The surface this binder covers on its target, an SMI1/KNR4 family protein from Paenibacillus, is chemically mixed. Strands present aromatic and aliphatic side chains, a loop offers a phenylalanine, and helices contribute one basic patch and one acidic patch.

Target sequence: MNLVDKKKKAAELVALMKQNEPIWKPGSDQHHLKRRKRKGHLPDDFTLDNYNSLIRNLCTSDEHEAYVYHLQGFDQDYYVFGDGGYWIAIIGENGVMETAFPPDSYSDYLAPEDGYQLLGTIKEVLRYV

The binder is an 80-residue miniprotein that meets this surface with its second and third helices.

Starting binder sequence: MKEKIKKLEELLKKGKSFSKDLSSVMEVVKEVLKEIKDKELKEEFKKEVVDILWKYRADKDIKKFIKAIIALVEKVEKKQ

Backbone model:
Amino acid sequence: MNLVDKKKKAAELVALMKQNEPIWKPGSDQHHLKRRKRKGHLPDDFTLDNYNSLIRNLCTSDEHEAYVYHLQGFDQDYYVFGDGGYWIAIIGENGVMETAFPPDSYSDYLAPEDGYQLLGTIKEVLRYV
Amino acid sequence: MKEKIKKLEELLKKGKSFSKDLSSVMEVVKEVLKEIKDKELKEEFKKEVVDILWKYRADKDIKKFIKAIIALVEKVEKKQ
């Protein structure tokens, strides 16, 4: 899949998140919210609705960044939306959430050497719809 | 399958980071996939690998990732 197709897929995921609540595998939302609280990334009273709202904001703000990651061996792509320095959300190409969290270092986590390819801002990728 | 577990155990001992080691681990995972004959078990294995990956990649803990993959491969070996 070429770069233009990856930008189009990212734009499709942005549109999906603008129109719908995040889609999770059964129980995965509760699991990841619990981890965020255990790690001190979110307050103990943070709700699933709060977490999903945070995720939707990450994936739909024009100034935020979009990346793609190709999982070698499984021939599957994952899209990462980040606020530019703090939080990221990771969504499979099928539109299903994997996780959302604040890496210790945003730029180190999303390093090209780790397989993350910057697609541009959400504003820029939306031009490909 | 036992050869693949030994390869993963070697990668566990030498594991430093996802950036240096994930590709090698995923090569072994790909080989394990080819050895799984039952379609349902193969799809279950794929899903579990992805869940394990994003869990421990968030923590940047390559060693816990490899340990979890070893356990998963051992589970699959028992079912085959």
């Amino acid at each position: 899949m070429n770069l233009v197709d990856k930008k189009k897929k990212a734009a499709e995921l942005v549109a999906l998140m603008k129109q719908n609540e995040p889609i999770w595998k059964p129980g995965s939302d509760q699991h990841h919210l619990k981890r965020r609280k255990r790690k001190g990334h979110l307050p103990d009273d943070f709700t699933l609705d709060n977490y999903n709202s945070l995720i939707r904001n990450l994936c739909t703000s024009d100034e935020h960044e979009a990346y793609v990651y190709h999982l070698q061996g499984f021939d599957q792509d994952y899209y990462v939306f980040g606020d530019g320095g703090y939080w990221i959300a990771i969504i499979g190409e099928n539109g299903v959430m994997e996780t959302a969290f604040p890496p210790d270092s945003y730029s180190d986590y999303l390093a090209p050497e780790d397989g993350y390819q910057l697609l541009g801002t959400i504003k820029e990728v939306l031009r490909y719809v | 399958m036992k050869e693949k577990i030994k390869k993963l155990e070697e990668l566990l001992k030498k594991g430093k980071s996802f950036s240096k080691d994930l590709s090698s681990v995923m090569e072994v995972v790909k080989e394990v996939l080819k050895e799984i004959k039952d379609k349902e078990l193969k799809e279950e294995f794929k899903k579990e690998v992805v869940d394990i990956l994003w869990k421990y990649r968030a923590d940047k803990d390559i060693k816990k990732f490899i340990k979890a993959i070893i356990a998963l491969v051992e589970k699959v070996e028992k079912k085959q």

All structures and effects on binding here come from computation, not experiment. Each mutant is compared with the parent sequence, meaning the best design so far.

Suppose we change Asp59 to Pro, removing a helix 3 side chain that forms salt bridges with the target's Arg35 and Lys39. Would predicted binding be poorer? Yes, it would. The binder adopts a different pose, and Pro59 makes no lasting contact. The lost charge is a likely cause, and proline may also disturb the helix.

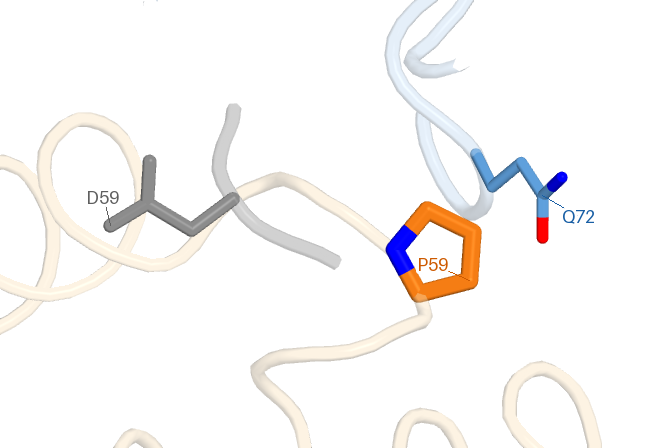
Asp59 to Pro with target Gln72, the parent overlaid on the mutant's pose; the old side chain is gray, the new one orange and target residues blue. Each close-up shows one of several predicted models, with close polar atoms joined by dashes; the discussion ignores those that don't recur across predictions.

Binder Val50 rests against the target's Phe74 and Tyr78. Does Val50 to Arg favour binding or disfavour it? It strongly disfavours predicted binding, and no reliable pose emerges. A long, charged side chain probably fits poorly against these aromatic rings.

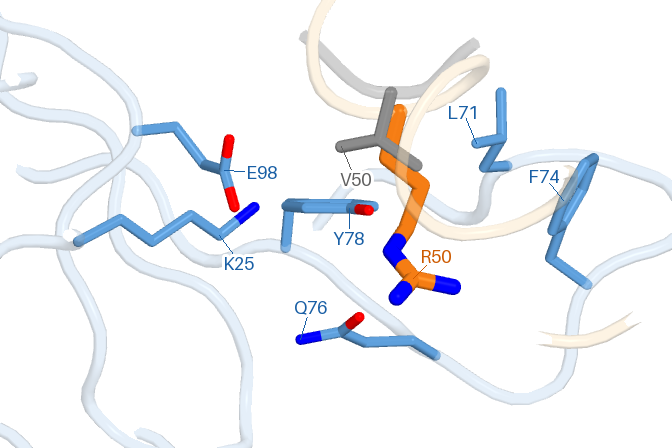
Val50 to Arg, with target residues including Leu71, Phe74 and Tyr78.

Would you expect Asp59 to Ser, at the position paired with target Arg35 and Lys39, to push affinity up or down? Down, by prediction. Ser59 finds no steady partner, and new hydrogen bonds from binder Ser23 and Lys60 do not compensate. Since serine and proline both fall short, the missing negative charge is the simplest explanation.

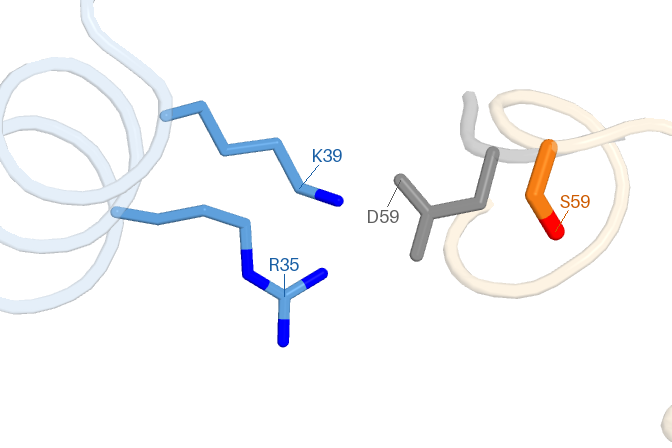
Asp59 to Ser, with target Arg35 and Lys39.

Binder Lys30, in helix 2, lies against the target's loop residue Gly73. True or false: Lys30 to Phe would boost affinity? False; predicted affinity falls sharply. The binder cannot be placed with confidence, so the cause is uncertain, though a rigid ring may crowd a loop that flexible lysine accommodates.

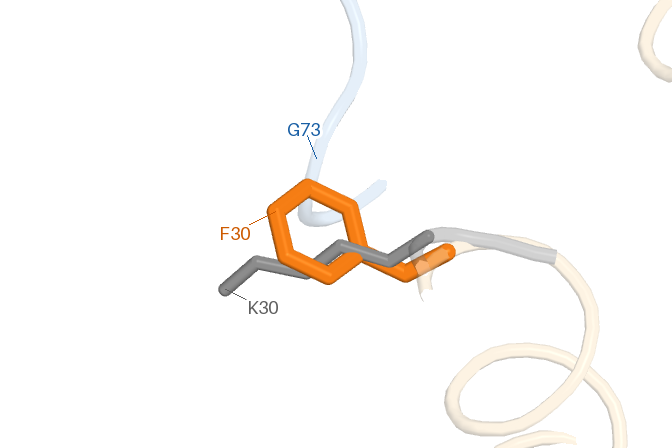
Lys30 to Phe, with target Gly73.

What happens when the binder carries Leu22 to Asp, Val49 to Ala, Asp51 to Glu and Lys60 to Arg? In the parent, these residues respectively graze target Tyr69, touch Phe74, pair with Lys25 and lean on Tyr109. Predicted binding deteriorates badly. Asp22 hydrogen-bonds to Tyr69, Glu51 keeps its salt bridge and Arg60 adds one with target Asp114, but Ala49 loses Phe74. Lost hydrophobic packing may outweigh the polar gains, although no single mutation can be blamed.

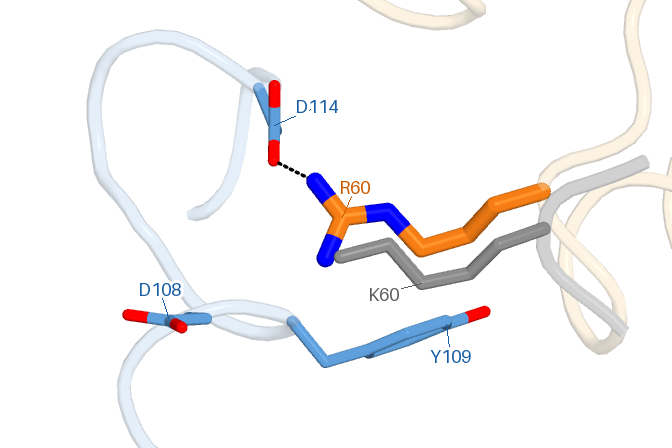
Lys60 to Arg, with target Asp108, Tyr109 and Asp114.

Suppose we combine Val50 to Thr, Asp51 to Lys, Lys55 to Arg and Arg57 to Ala. On the target, Val50 touches Phe74 and Tyr78, Asp51 pairs with Lys25, Lys55 sits against Arg35, and Arg57 hydrogen-bonds to Tyr69, Tyr116 and the Asp114 backbone. Would this be a poorer binder? Yes, far poorer by prediction. Thr50 loses Tyr78, Lys51 has no steady partner, Arg55 only brushes Arg35, and Ala57 offers just a backbone hydrogen bond to target Tyr109. Any of these losses could contribute.

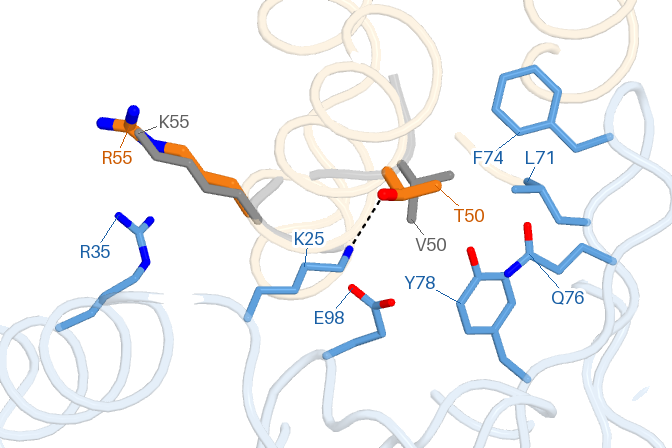
Val50 to Thr and Lys55 to Arg, with target residues including Arg35, Phe74 and Tyr78.

Do Leu33 to Phe, Val49 to Asn, Arg57 to Met and Asp59 to Glu together favour binding or disfavour it? Leu33 grazes target Phe74, Val49 rests on it, Arg57 bonds to the target's tyrosines, and Asp59 pairs with its Arg35 and Lys39. They heavily disfavour modelled binding. Phe33 and Asn49 both contact Phe74, but Met57 lacks arginine's side-chain hydrogen bonds and Glu59 holds only Lys39. The thinner polar network plausibly contributes.

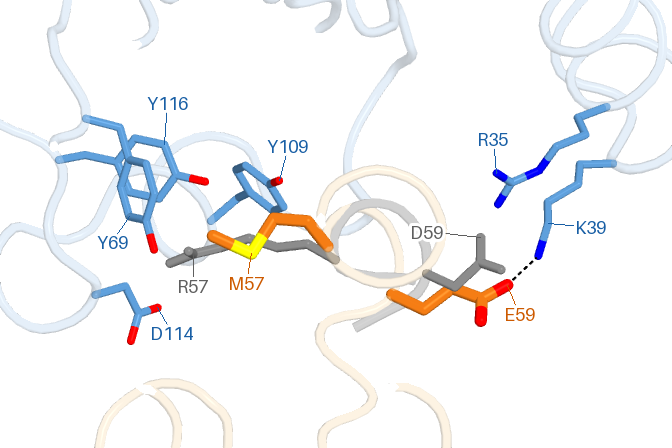
Arg57 to Met and Asp59 to Glu, with target residues including Arg35, Lys39, Tyr69 and Tyr116.

Binder Lys47, in helix 3, has no consistent contact with the target. In your opinion, does Lys47 to Asp push affinity up or down? Up, according to the prediction, and this mutant becomes the parent sequence. Asp47 only skims target Lys25, while binder Lys30 eases away from target Gly73, so direct contacts explain little. Swapping a positive charge for a negative one near Lys25 may help through longer-range attraction.

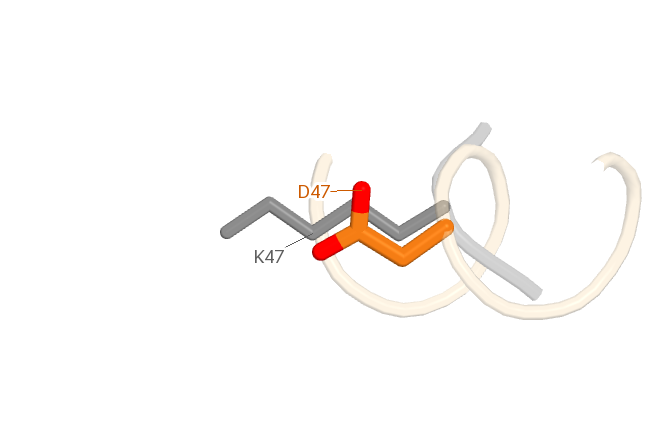
Lys47 to Asp, with no target residue near enough to be drawn.

True or false: Leu53 to Tyr, Trp54 to Lys, Lys55 to Tyr and Asp59 to Thr would together boost affinity? Leu53 touches target Leu71, Trp54 lies across target Tyr69, Tyr78, Ile90 and Glu98, and the other two face the basic helix. False; predicted affinity drops steeply, with no dependable pose. Putting lysine on a largely hydrophobic surface is one suspect, and removing the charge of Asp59 is another.

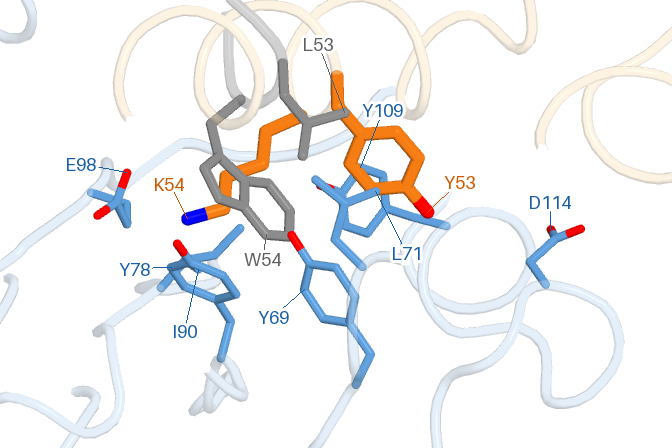
Trp54 to Lys and Leu53 to Tyr, with target residues including Tyr69, Leu71, Tyr78 and Ile90.

Binder Lys46 lies alongside target Phe74. What happens with Lys46 to Trp? Computed binding becomes much worse, and the complex has no convincing arrangement. Tryptophan may be too bulky beside this loop, but there are no trustworthy contacts to confirm that.

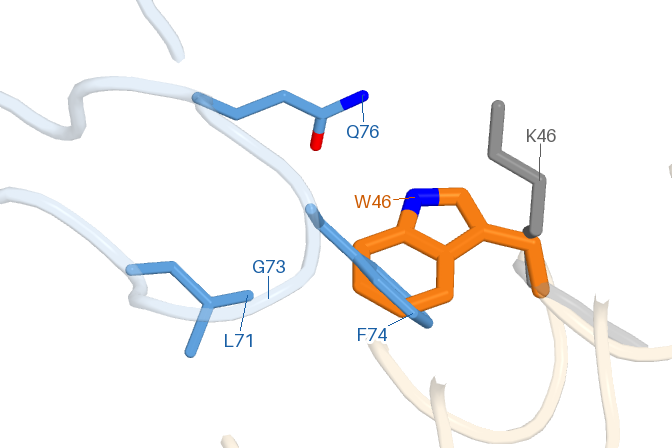
Lys46 to Trp overlaid on the parent's pose, with target Leu71, Gly73, Phe74 and Gln76.

Suppose Asp51 to Glu were present alone, lengthening a side chain that pairs with target Lys25 and sits near the like-charged Glu98. Would the binder be poorer? No, it is predicted to be about as good, and the parent stays. Glu51 makes only glancing contact with Lys25, which suggests that this particular salt bridge contributes little on balance.

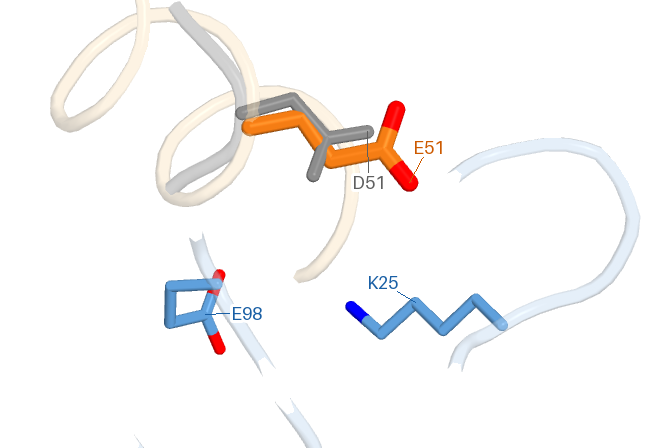
Asp51 to Glu, with target Lys25 and Glu98.

Does Trp54 to Phe, at the position covering target Tyr69, Tyr78, Ile90 and Glu98, favour binding or disfavour it? It greatly disfavours predicted binding. Phe54 touches the same residues, yet binder Arg57 loses its hold on Tyr69, and target Lys25 switches its salt bridge from binder Asp51 to Asp47. The larger tryptophan ring probably fills the site better and helps keep Arg57 in position.

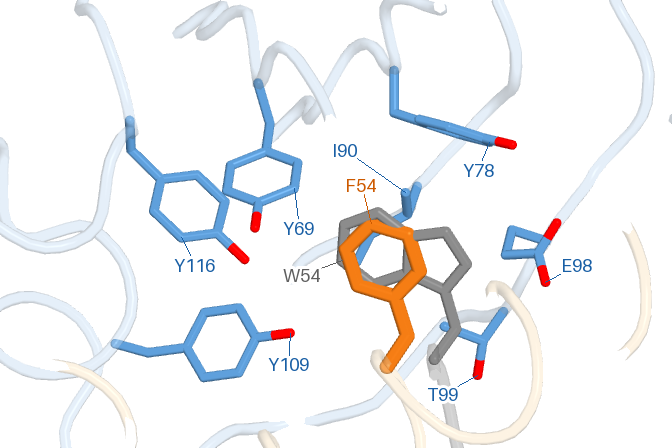
Trp54 to Phe, with target residues including Tyr69, Tyr78, Ile90 and Glu98.

Binder Arg57 nestles among target Tyr69, Tyr109 and Tyr116 and bonds to the Asp114 backbone. Which way do you think Arg57 to Gln moves affinity? Far down, in the model. Gln57 hydrogen-bonds to Tyr116 and, through its backbone, to Tyr109, but loses Tyr69 and Asp114. Like alanine and methionine, glutamine seems unable to match arginine's combination of reach, flat packing surface and hydrogen-bond donors.

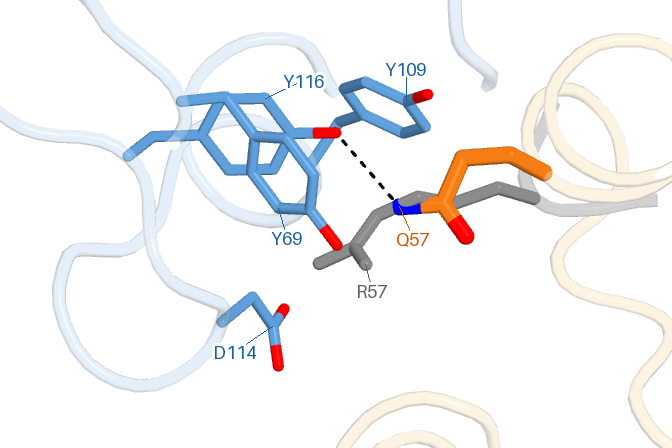
Arg57 to Gln, with target Tyr69, Tyr109, Asp114 and Tyr116.

True or false: Ser19 to Asp, Lys30 to Leu, Trp54 to Ile and Ala58 to Trp would raise affinity? On the target, Ser19 brushes Glu113 and Asp114, Lys30 grazes Gly73, Trp54 covers the strands, and Ala58 touches Phe101. False; predicted affinity plunges, and no pose is reliable. Losing Trp54 is a plausible cause, as is placing an acid beside the acidic patch, but the effects cannot be separated.

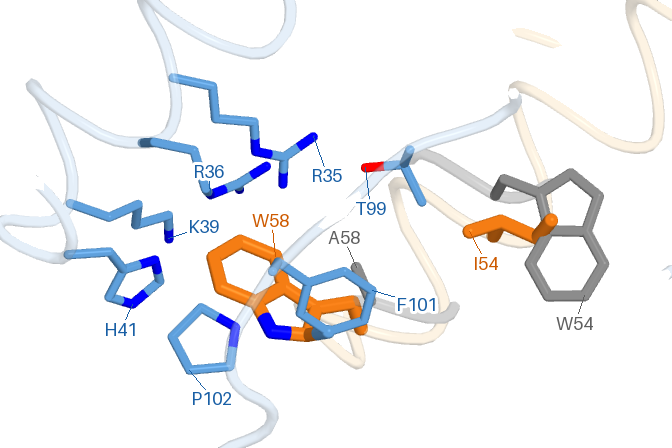
Trp54 to Ile and Ala58 to Trp, with target residues including Arg35, Arg36, Thr99 and Phe101.

What happens when the binder carries Ala58 to Glu, replacing a small side chain that touches only target Phe101? Predicted binding improves, and the mutation joins the parent sequence. Glu58 still contacts Phe101 and now forms salt bridges with target Arg35, Arg36 and Lys39. Its methylene groups apparently preserve the packing while its carboxylate reaches positive charges that alanine cannot use.

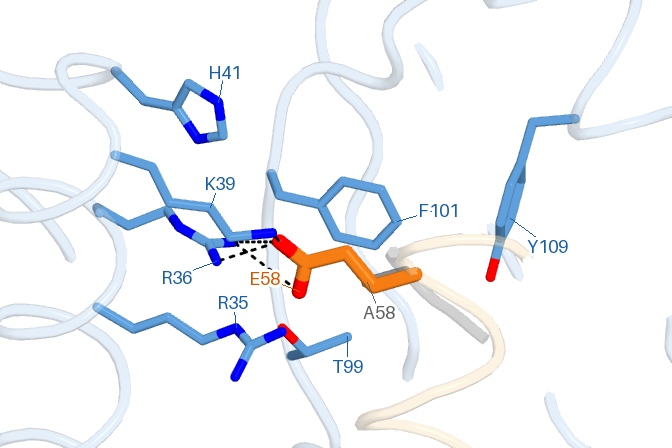
Ala58 to Glu, with target residues including Arg35, Arg36, Lys39 and Phe101.

Suppose we add Ser19 to Arg, Val29 to Ala, Val50 to Ile and Lys55 to Asp. Ser19 touches target Asp114, both valines touch target Phe74, and Lys55 sits close to the like charge of target Arg35. Would this be a poorer binder? No, a better one by prediction, and all four mutations carry forward. Arg19 forms a salt bridge with Asp114, while Asp55 forms one with Arg35 and hydrogen-bonds to target His31. Ala29 and Ile50 retain the existing packing. Better charge matching is a likely reason, though none of these mutations is tested alone.

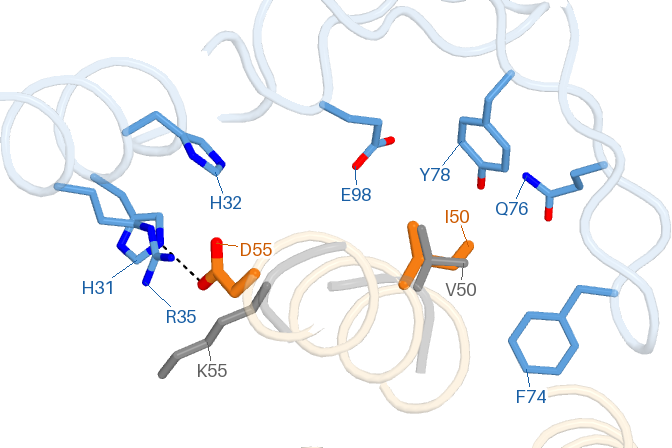
Val50 to Ile and Lys55 to Asp, with target residues including His31, Arg35, Phe74 and Tyr78.

Do Met26 to Ile, Lys46 to Phe, Trp54 to Val and Arg57 to Met favour binding or disfavour it? Met26 touches target Leu71 and Phe74, Lys46 touches Phe74 and hydrogen-bonds to target Gln76, and Trp54 and Arg57 engage the target's tyrosines. Together they disfavour predicted binding. Ile26 and Phe46 still contact the Phe74 region, but the Gln76 hydrogen bond disappears, Val54 loses target Tyr69, Tyr78 and Ile90, and Met57 gives up arginine's side-chain hydrogen bonds. Those losses probably share responsibility.

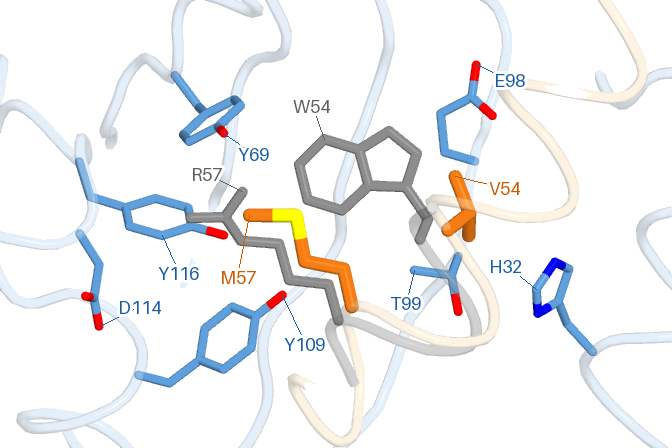
Arg57 to Met and Trp54 to Val, with target residues including Tyr69, Glu98, Thr99 and Tyr116.

Would you guess that Arg19 to Tyr, Ile50 to Val, Leu53 to Phe and Glu58 to Thr push affinity up or down? On the target, Arg19 pairs with Asp114, Ile50 touches Phe74 and Tyr78, Leu53 touches Leu71, and Glu58 engages the basic helix. Down, and by a wide predicted margin. Val50 keeps its partners and Phe53 adds target Tyr69, but Tyr19 trades a salt bridge for a hydrogen bond and Thr58 retains only target Phe101. Lost charge pairing at both patches is the likeliest explanation.

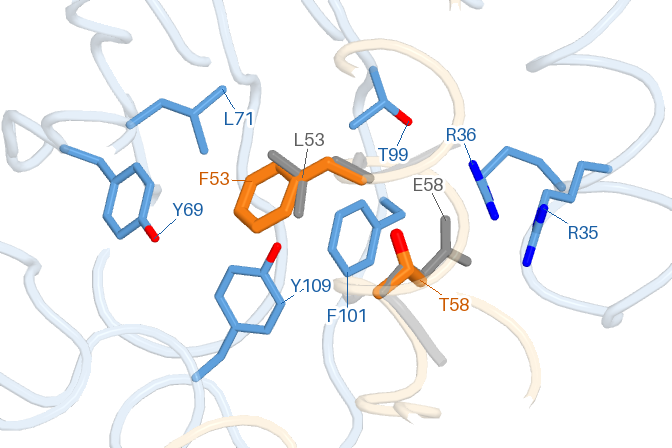
Glu58 to Thr and Leu53 to Phe, with target residues including Arg35, Tyr69, Leu71 and Phe101.

The best design therefore carries Ser19 to Arg, Val29 to Ala, Lys47 to Asp, Val50 to Ile, Lys55 to Asp and Ala58 to Glu. It is predicted to bind far better than the starting sequence, with a confidently modelled interface.

Final binder sequence: MKEKIKKLEELLKKGKSFRKDLSSVMEVAKEVLKEIKDKELKEEFKDEVIDILWDYREDKDIKKFIKAIIALVEKVEKKQ

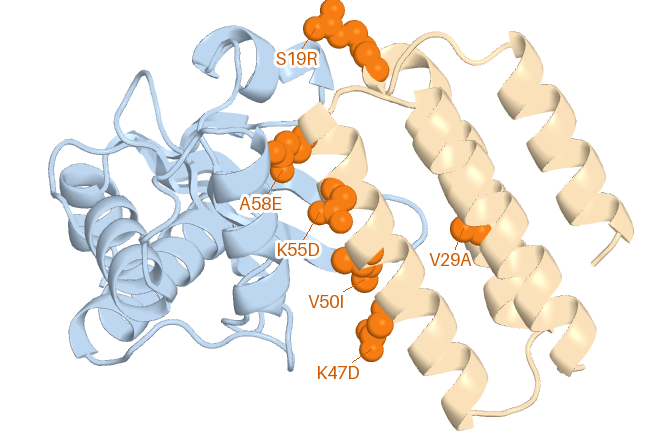
The final complex, with the target pale blue, the binder pale orange and side chains that differ from the start shown as orange spheres.

So what does this target want from a binder? The predictions favour an interface centred on binder Trp54, spread over the target's Tyr69, Tyr78 and Ile90, and binder Arg57, which packs and hydrogen-bonds among its tyrosines. Around target Leu71 and Phe74, they favour aliphatic or flexible side chains, supplied here by binder Met26, Ala29, Lys30, Leu33, Lys46, Val49, Ile50 and Leu53.

They also favour complementary charges around that core. Binder Glu58 and Asp59 suit the target's basic helix, and Asp47 helps near target Lys25, each supported by single mutations. Binder Asp55 opposite Arg35 and Arg19 opposite Asp114 fit the same pattern, though their benefit is seen only as part of a group. Position 51 accepts either acid.

The predictions argue against swapping Trp54 or Arg57, even for phenylalanine or glutamine respectively, and against neutralising Asp59. Beside the target's Phe74 loop, the substitutions to avoid are arginine at binder position 50, phenylalanine at 30 and tryptophan at 46.